Client: The target is a bacterial EndoU nuclease domain-containing protein from Cyanobacteriota, and the binder is a 64-residue minibinder.

Target sequence: MPDQIFRGRGAKGFNWEHIIERHAPEGSVAQQRLRDNPDYIVAIFENMTENQIKGCVQRAWKNRERVDTQEDLITEVIRMKYRGSDRETGYTLEMWQNQSTGIVETAYPIAK

Starting design: SIAVRKVREYLKIRLQTADGSSDQLIELFENEMKRIIAEYPNDPEVIDFVKRAYEQFKHPQLHQ

Predicted structure:
Amino acid sequence: MPDQIFRGRGAKGFNWEHIIERHAPEGSVAQQRLRDNPDYIVAIFENMTENQIKGCVQRAWKNRERVDTQEDLITEVIRMKYRGSDRETGYTLEMWQNQSTGIVETAYPIAK
Amino acid sequence: SIAVRKVREYLKIRLQTADGSSDQLIELFENEMKRIIAEYPNDPEVIDFVKRAYEQFKHPQLHQ
């Protein structure tokens, strides 16, 4: 599935392939991580289709608050961390944006 | 510092060219950190940098 970039307020796009692989219930990386660590379930969009996940992320992004900035000490890539809530699903998400590209590289639940 | 930049560039290249599982790469980084600390025993800035980078590399939950 090719990456689809949605330009929301303050973002140049979203890496949906990355998000789905790691945080959708059927995602291959998500399933591997869940097998390795059952507590990873907190970061899974449970009982949601890919389209429902995209909607959830985009709604939470609209409500975002920047809560941190981190530099990868080796690559020097700077990423901004946001938190936002989706009223429809009840999820609160953590989302990371690459500062140089403007792409939201990942998004996942931290609470419901 | 110039030494921190040299160490960073070395580690960046080392990790880019490395092959292995996450656990193997963590072990690689740990071994490189030990070698770097031994090479710069009186440089607290380098020691602090490589220790912080190793901790970040081990726990990439902030980049999920």

How does this design sit?

Consultant: All structures and changes in binding here are computed, and none is measured. The binder's three helices gather around a target loop bearing L73 and I74. Binder residues R8, L11, K12, L15, F29 and A53 touch I74, while F49, A53 and Q56 touch L73. R8 also forms a salt bridge with the target's E76 and a hydrogen bond to the L73 backbone, and Q56 bonds to the backbone of E71 and L73. At the binder's tail, H63 rests against the target's R79, and the backbone of Q64 bonds to the target's H18.

Client: With that as the baseline, what does R8L+L15E+A53Q+H63Y do?

Consultant: This mutant is predicted to bind far worse. It has no reliable modelled placement, so its contacts are unknown. Leucine cannot make R8's salt bridge, and positions 15 and 53 turn polar beside the target's hydrophobic I74. Either could hurt, as could the change next to R79, but no single swap can be blamed.

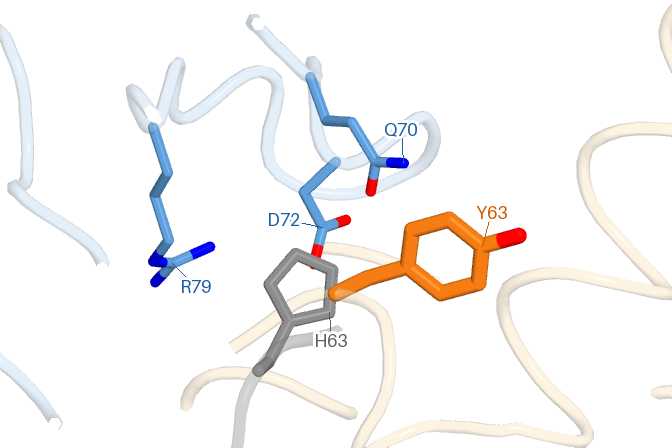
H63Y laid onto the earlier design's pose near Q70, D72 and R79, with the old side chain gray, the new one orange and target residues blue. These views use one predicted model apiece and draw its polar contacts as dashes; the text counts only contacts that most of the models share.

Client: What about D19G?

Consultant: Predicted binding is about the same. Neither aspartate nor glycine in this binder loop keeps a steady contact with the target, so the baseline stays.

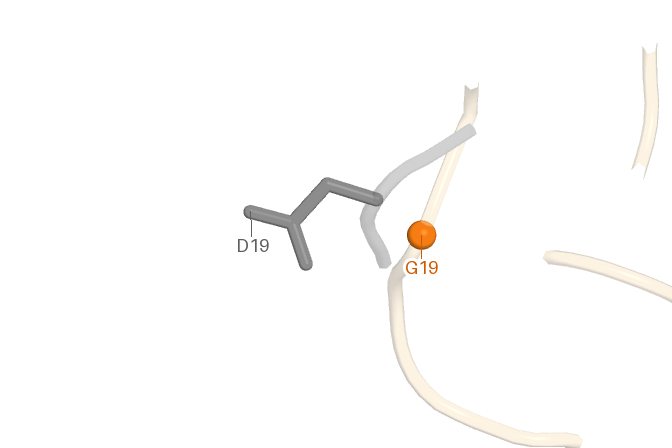
D19G, with no target residue close enough to be drawn.

Client: And Q56R, in the third helix?

Consultant: That is predicted to impair binding. Arginine still touches the target's L73 and bonds to the E71 backbone, but the bond to the L73 backbone goes. Glutamine's amide can both donate and accept hydrogen bonds, whereas arginine's side chain only donates, which probably suits this stretch of backbone less well.

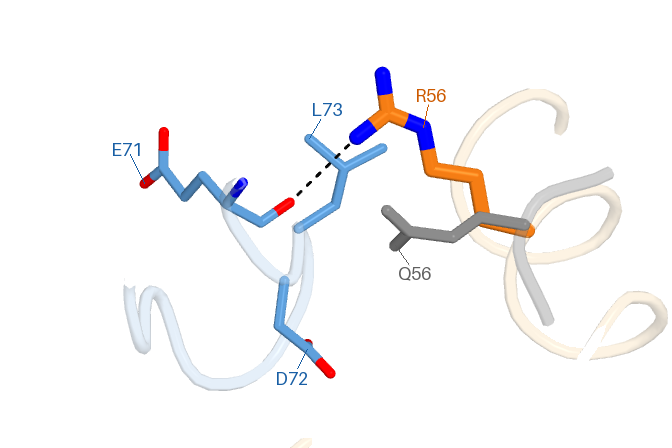
Q56R beside the target's E71, D72 and L73.

Client: How does A53M fare?

Consultant: It is predicted to bind worse. Methionine touches the target's L73 and I74 just as alanine does, but the binder's R8 and L11 lose their packing against I74. The larger side chain may hold the loop away from the first helix.

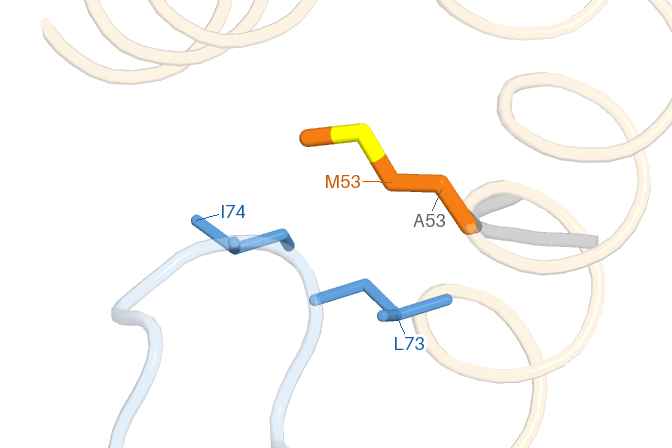
A53M with the target's L73 and I74.

Client: What happens with F49M?

Consultant: The swap is predicted to impair binding severely, and the complex cannot be placed with confidence. In the baseline, F49 lies against the target's L73. A rigid ring may give that leucine a seat that flexible methionine cannot, though without a dependable structure this is only an inference.

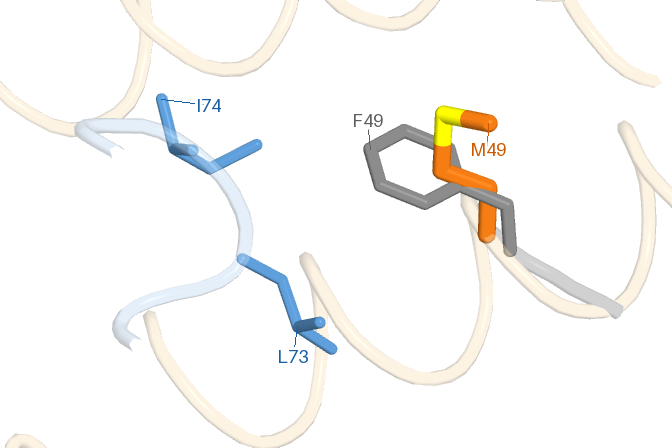
F49M laid onto the earlier design's pose, near the target's L73 and I74.

Client: And F29A, in the second helix?

Consultant: Predicted binding hardly changes. Position 29 gives up its contact with the target's I74, the binder's L11 also leaves I74, and A53 leaves L73, while Q56 picks up D72. The contacts don't explain why those losses cost so little, but this ring seems dispensable. The baseline keeps F29.

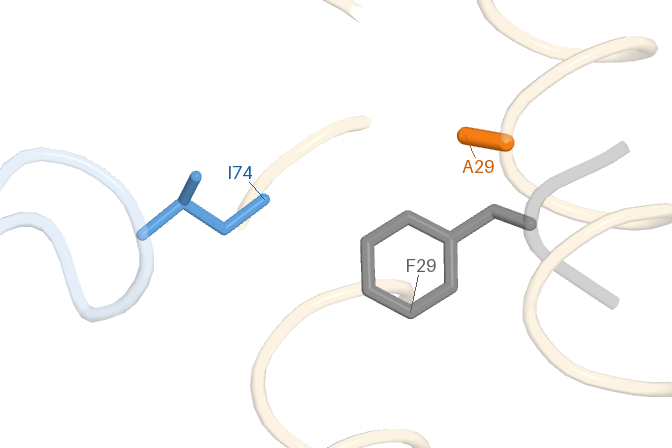
F29A near the target's I74.

Client: What does Q56I give?

Consultant: A mutant predicted to bind much worse. Isoleucine still touches the target's L73, but its side chain cannot bond to the backbone of either E71 or L73. New contacts from the binder's R52 to L73 and Q64 to H23 do not compensate. Taken with Q56R, this suggests that the cost grows as glutamine's hydrogen bonds are removed.

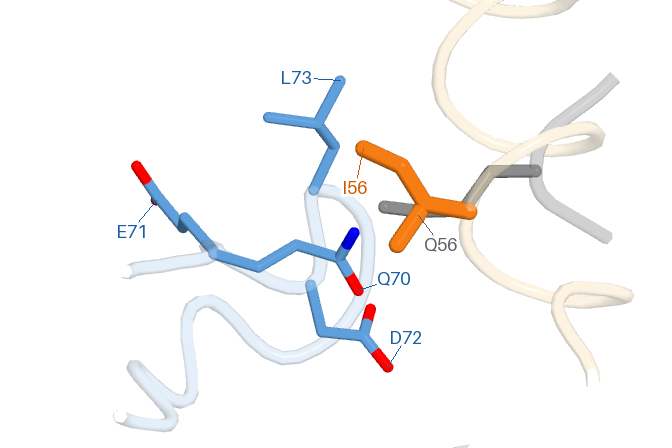
Q56I alongside the target's Q70, E71, D72 and L73.

Client: How about P60Q?

Consultant: It is predicted to improve binding greatly, and it becomes the baseline. Proline has no steady target contact, whereas glutamine hydrogen-bonds to the target's D72. The pose also shifts: the backbone of binder Q61 bonds to the target's R33, and that of Q64 to H23, although binder D23 comes near the like-charged D36. Proline lacks the backbone NH that a helix uses, so replacing it may let the end of the third helix settle against the target. That could matter as much as the bond to D72.

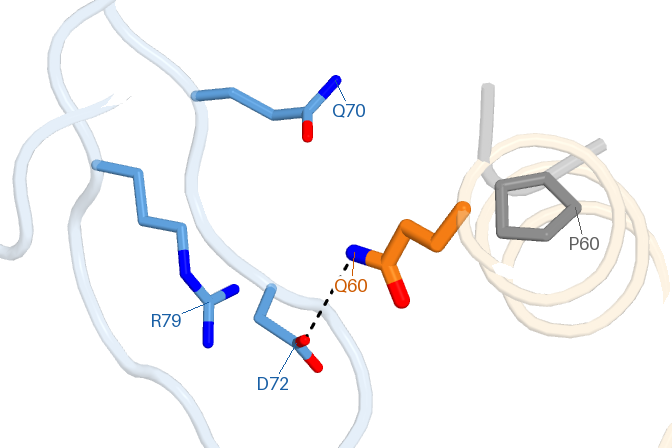
P60Q with the target's Q70, D72 and R79.

Client: On that baseline, what does R52K do?

Consultant: It leaves predicted binding essentially unchanged and is not kept. Both side chains are positive, and both only graze the target's L73.

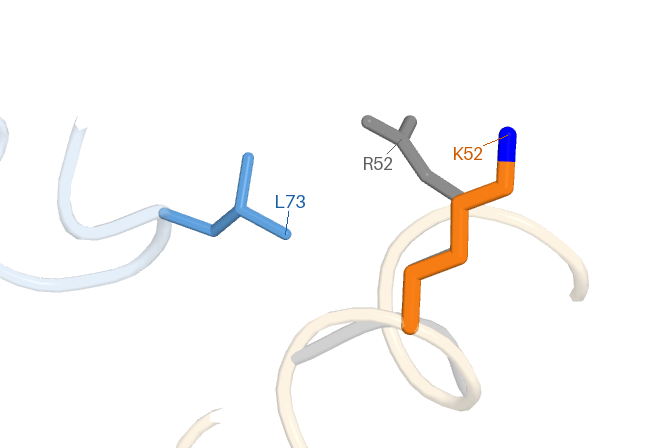
R52K near the target's L73.

Client: And L62W?

Consultant: This one is predicted to bind worse. Leucine only brushes the target's R33 and Y40, while tryptophan settles against N37. Nearby, the binder's Q64 gains packing against T106 but loses its backbone bond to H23 and its contact with Y108. The bulky ring may be pulling the tail out of position.

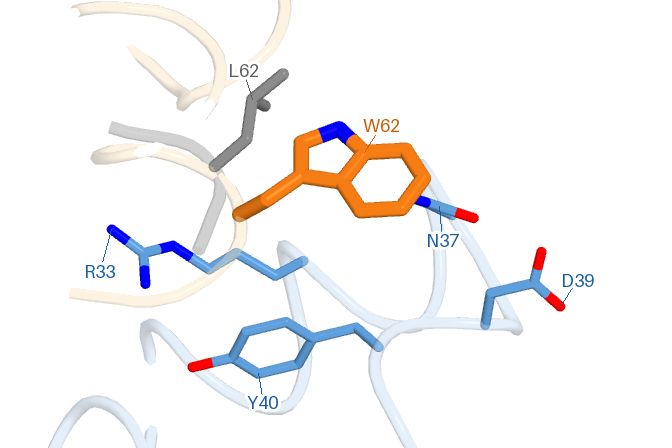
L62W among the target's R33, N37, D39 and Y40.

Client: What about K12R, in the first helix?

Consultant: No real change in binding is predicted, so K12 stays. Both residues lie against the target's I74, presumably using the hydrocarbon stretch that each has below its charged tip.

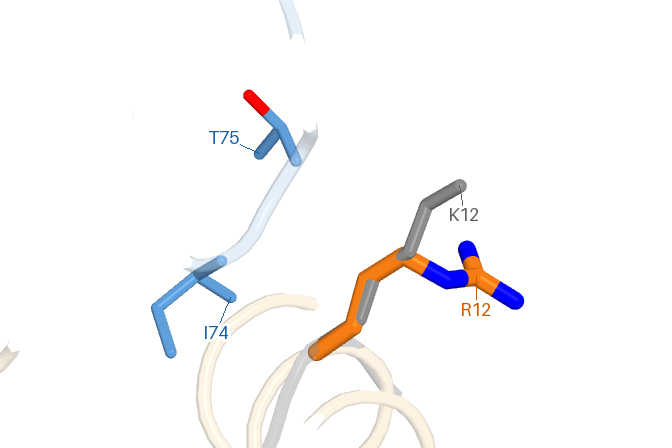
K12R beside the target's I74 and T75.

Client: What comes of T17Q+D19E+D23Y+H63N?

Consultant: The mutant is predicted to bind about as well as the baseline, which stands. Binder positions 17 and 19 stay clear of the target, and 63 remains in only glancing contact. Y23 replaces a like-charge encounter with packing against the target's D36, while the binder's Q64 trades a backbone bond to T106 for one to R33. These changes may cancel, or each may matter little.

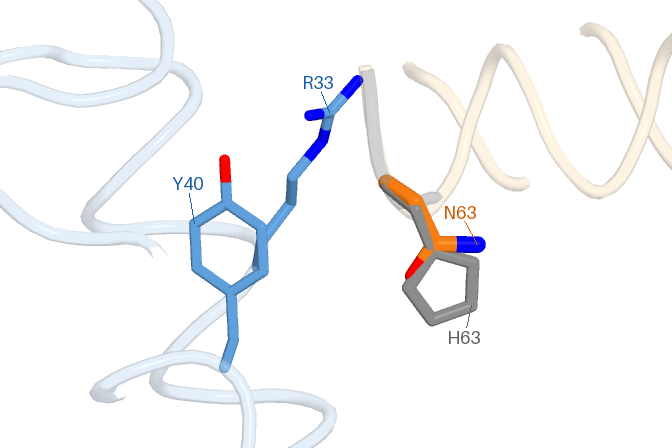
H63N near the target's R33 and Y40.

Client: And S22Y+F49M+Q60Y+Q64R?

Consultant: Together they are predicted to impair binding. M49 barely reaches the target's L73, where phenylalanine meets both L73 and I74. Y60 loses the bond to D72, though its backbone bonds to R33, and Y22 merely skims D36. R64 keeps glutamine's contacts and adds a hydrogen bond to Q70. F49M is a plausible culprit given its result alone, but this mutant doesn't isolate it.

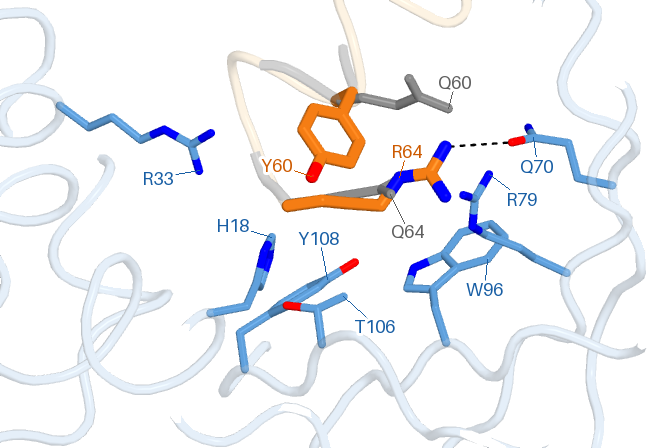
Q64R and Q60Y with the target's H18, R33, Q70, R79, W96, T106 and Y108.

Client: What does Q64A do by itself?

Consultant: It is predicted to bind worse. The binder's last residue keeps its backbone bonds to the target's H18, H23 and T106, but alanine is too short to lie against W96 and Y108. The side chain's contact with that aromatic surface therefore appears to contribute.

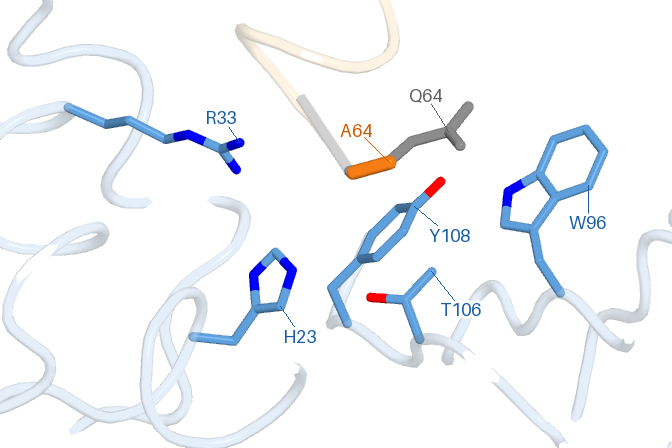
Q64A near the target's H23, R33, W96, T106 and Y108.

Client: How does L11I+K12Y+D23P+Q64Y compare?

Consultant: Predicted binding stays roughly level, and the baseline is retained. I11 and Y12 still touch the target's I74, Y12 adds T75, and the binder's R8 moves its hydrogen bond from the L73 backbone to that of I74. P23 removes the like charge near D36. Y64 gives up the backbone bonds to H18, H23 and T106 and the contact with Y108, instead bonding to R33 and lying against R79, W96 and T106. The tail may have more than one workable arrangement, or the other swaps may offset a loss.

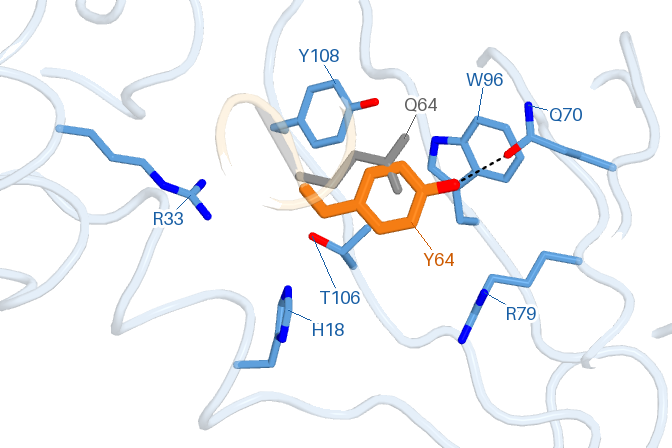
Q64Y amid the target's H18, R33, Q70, R79, W96, T106 and Y108.

Client: And D23Y alone?

Consultant: It makes no appreciable difference to predicted binding and is not carried forward. Tyrosine rests against the target's D36, and the binder's S22 gains a hydrogen bond to R33. Since removing the negative charge brings no benefit, the repulsion is probably weak.

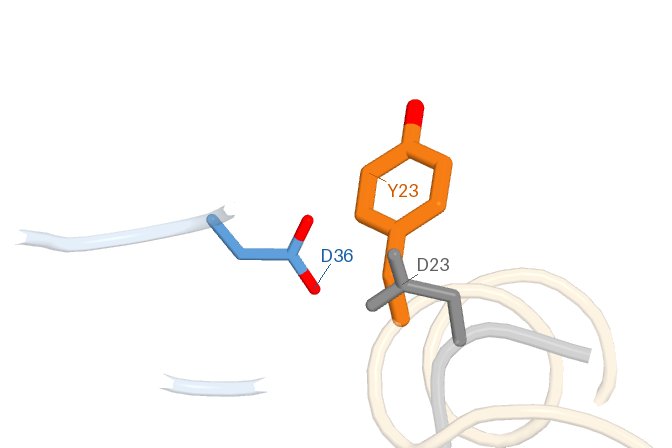
D23Y next to the target's D36.

Client: What about D23S+Q56E+Q61M+H63M?

Consultant: That combination is predicted to impair binding. E56 keeps its contacts with the target's L73 but loses the bond to the E71 backbone and puts a negative charge beside D72. S23 has no steady contact, M61 keeps the backbone bond to R33, and M63 gains contact with Y40. Q56E is the natural suspect, in line with the other swaps there, though its share cannot be separated.

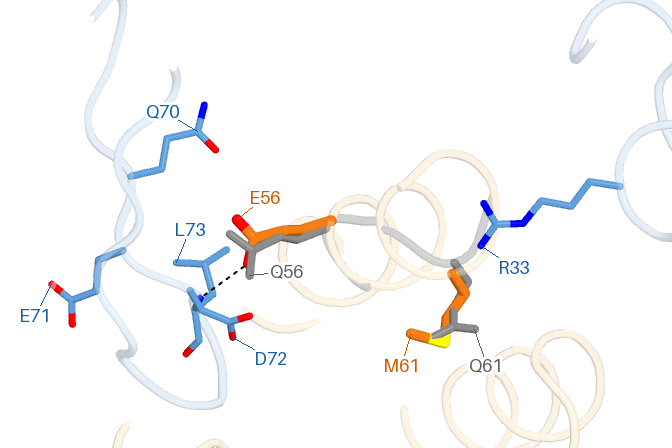
Q56E and Q61M with the target's R33, Q70, E71, D72 and L73.

Client: And Q16Y+K34E+H63N+Q64H?

Consultant: This mutant is predicted to bind better and becomes the baseline. Y16 reaches the target's T75, where glutamine has no steady contact. H64 preserves the backbone bonds and the packing against W96 and Y108, adding a hydrogen bond to W96 and packing against T106. Position 34 stays off the interface, and 63 stays at its fringe. The rings at 16 and 64 are the likeliest contributors, but neither is tested alone. The binder's Q60 also loses its bond to D72, so that bond seems unnecessary here.

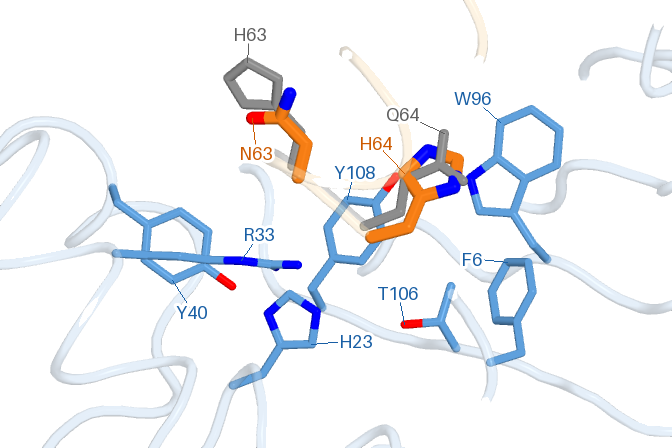
Q64H and H63N with the target's F6, H23, R33, Y40, W96, T106 and Y108.

Client: Which design is best overall?

Consultant: The one with Q16Y+K34E+P60Q+H63N+Q64H. It is predicted to bind far better than the starting design, and its modelled interface is confident.

Final design: SIAVRKVREYLKIRLYTADGSSDQLIELFENEMERIIAEYPNDPEVIDFVKRAYEQFKHQQLNH

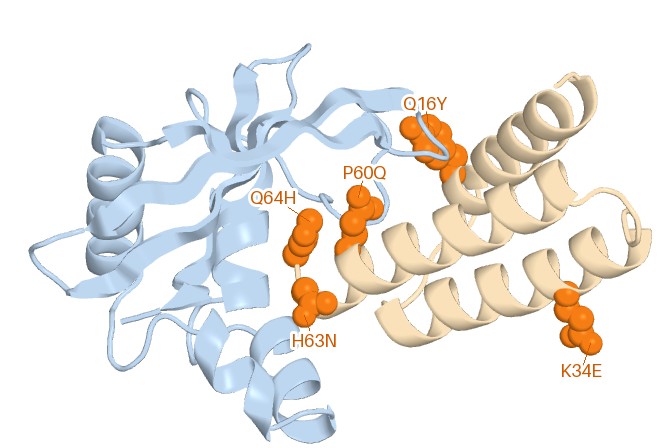
The whole final complex, with the target pale blue, the binder pale orange and side chains that differ from the start as orange spheres.

Client: So what does this target want from a binder?

Consultant: The predictions favor a close, largely hydrophobic fit around the target's L73 and I74. On the binder, that means phenylalanine at 49, a small residue at 53, and nonpolar surface from 11, 12 and 15, with F29 less important. Glutamine at 56 suits the backbone of E71 and L73. R8 complements the target's E76 and Y16 meets T75, though neither is tested separately.

They also favor a tail that reaches the target's H18, H23 and T106 with its backbone. Glutamine in place of proline at 60 gives the largest predicted gain, and 64 appears to need a side chain large enough to meet W96, with histidine in the best design.

The swaps to avoid, by these predictions, are methionine at 49 or 53, arginine, isoleucine and probably glutamate at 56, tryptophan at 62, and alanine at 64. Those tried alone at binder positions 12, 19, 23 and 52 offer little either way.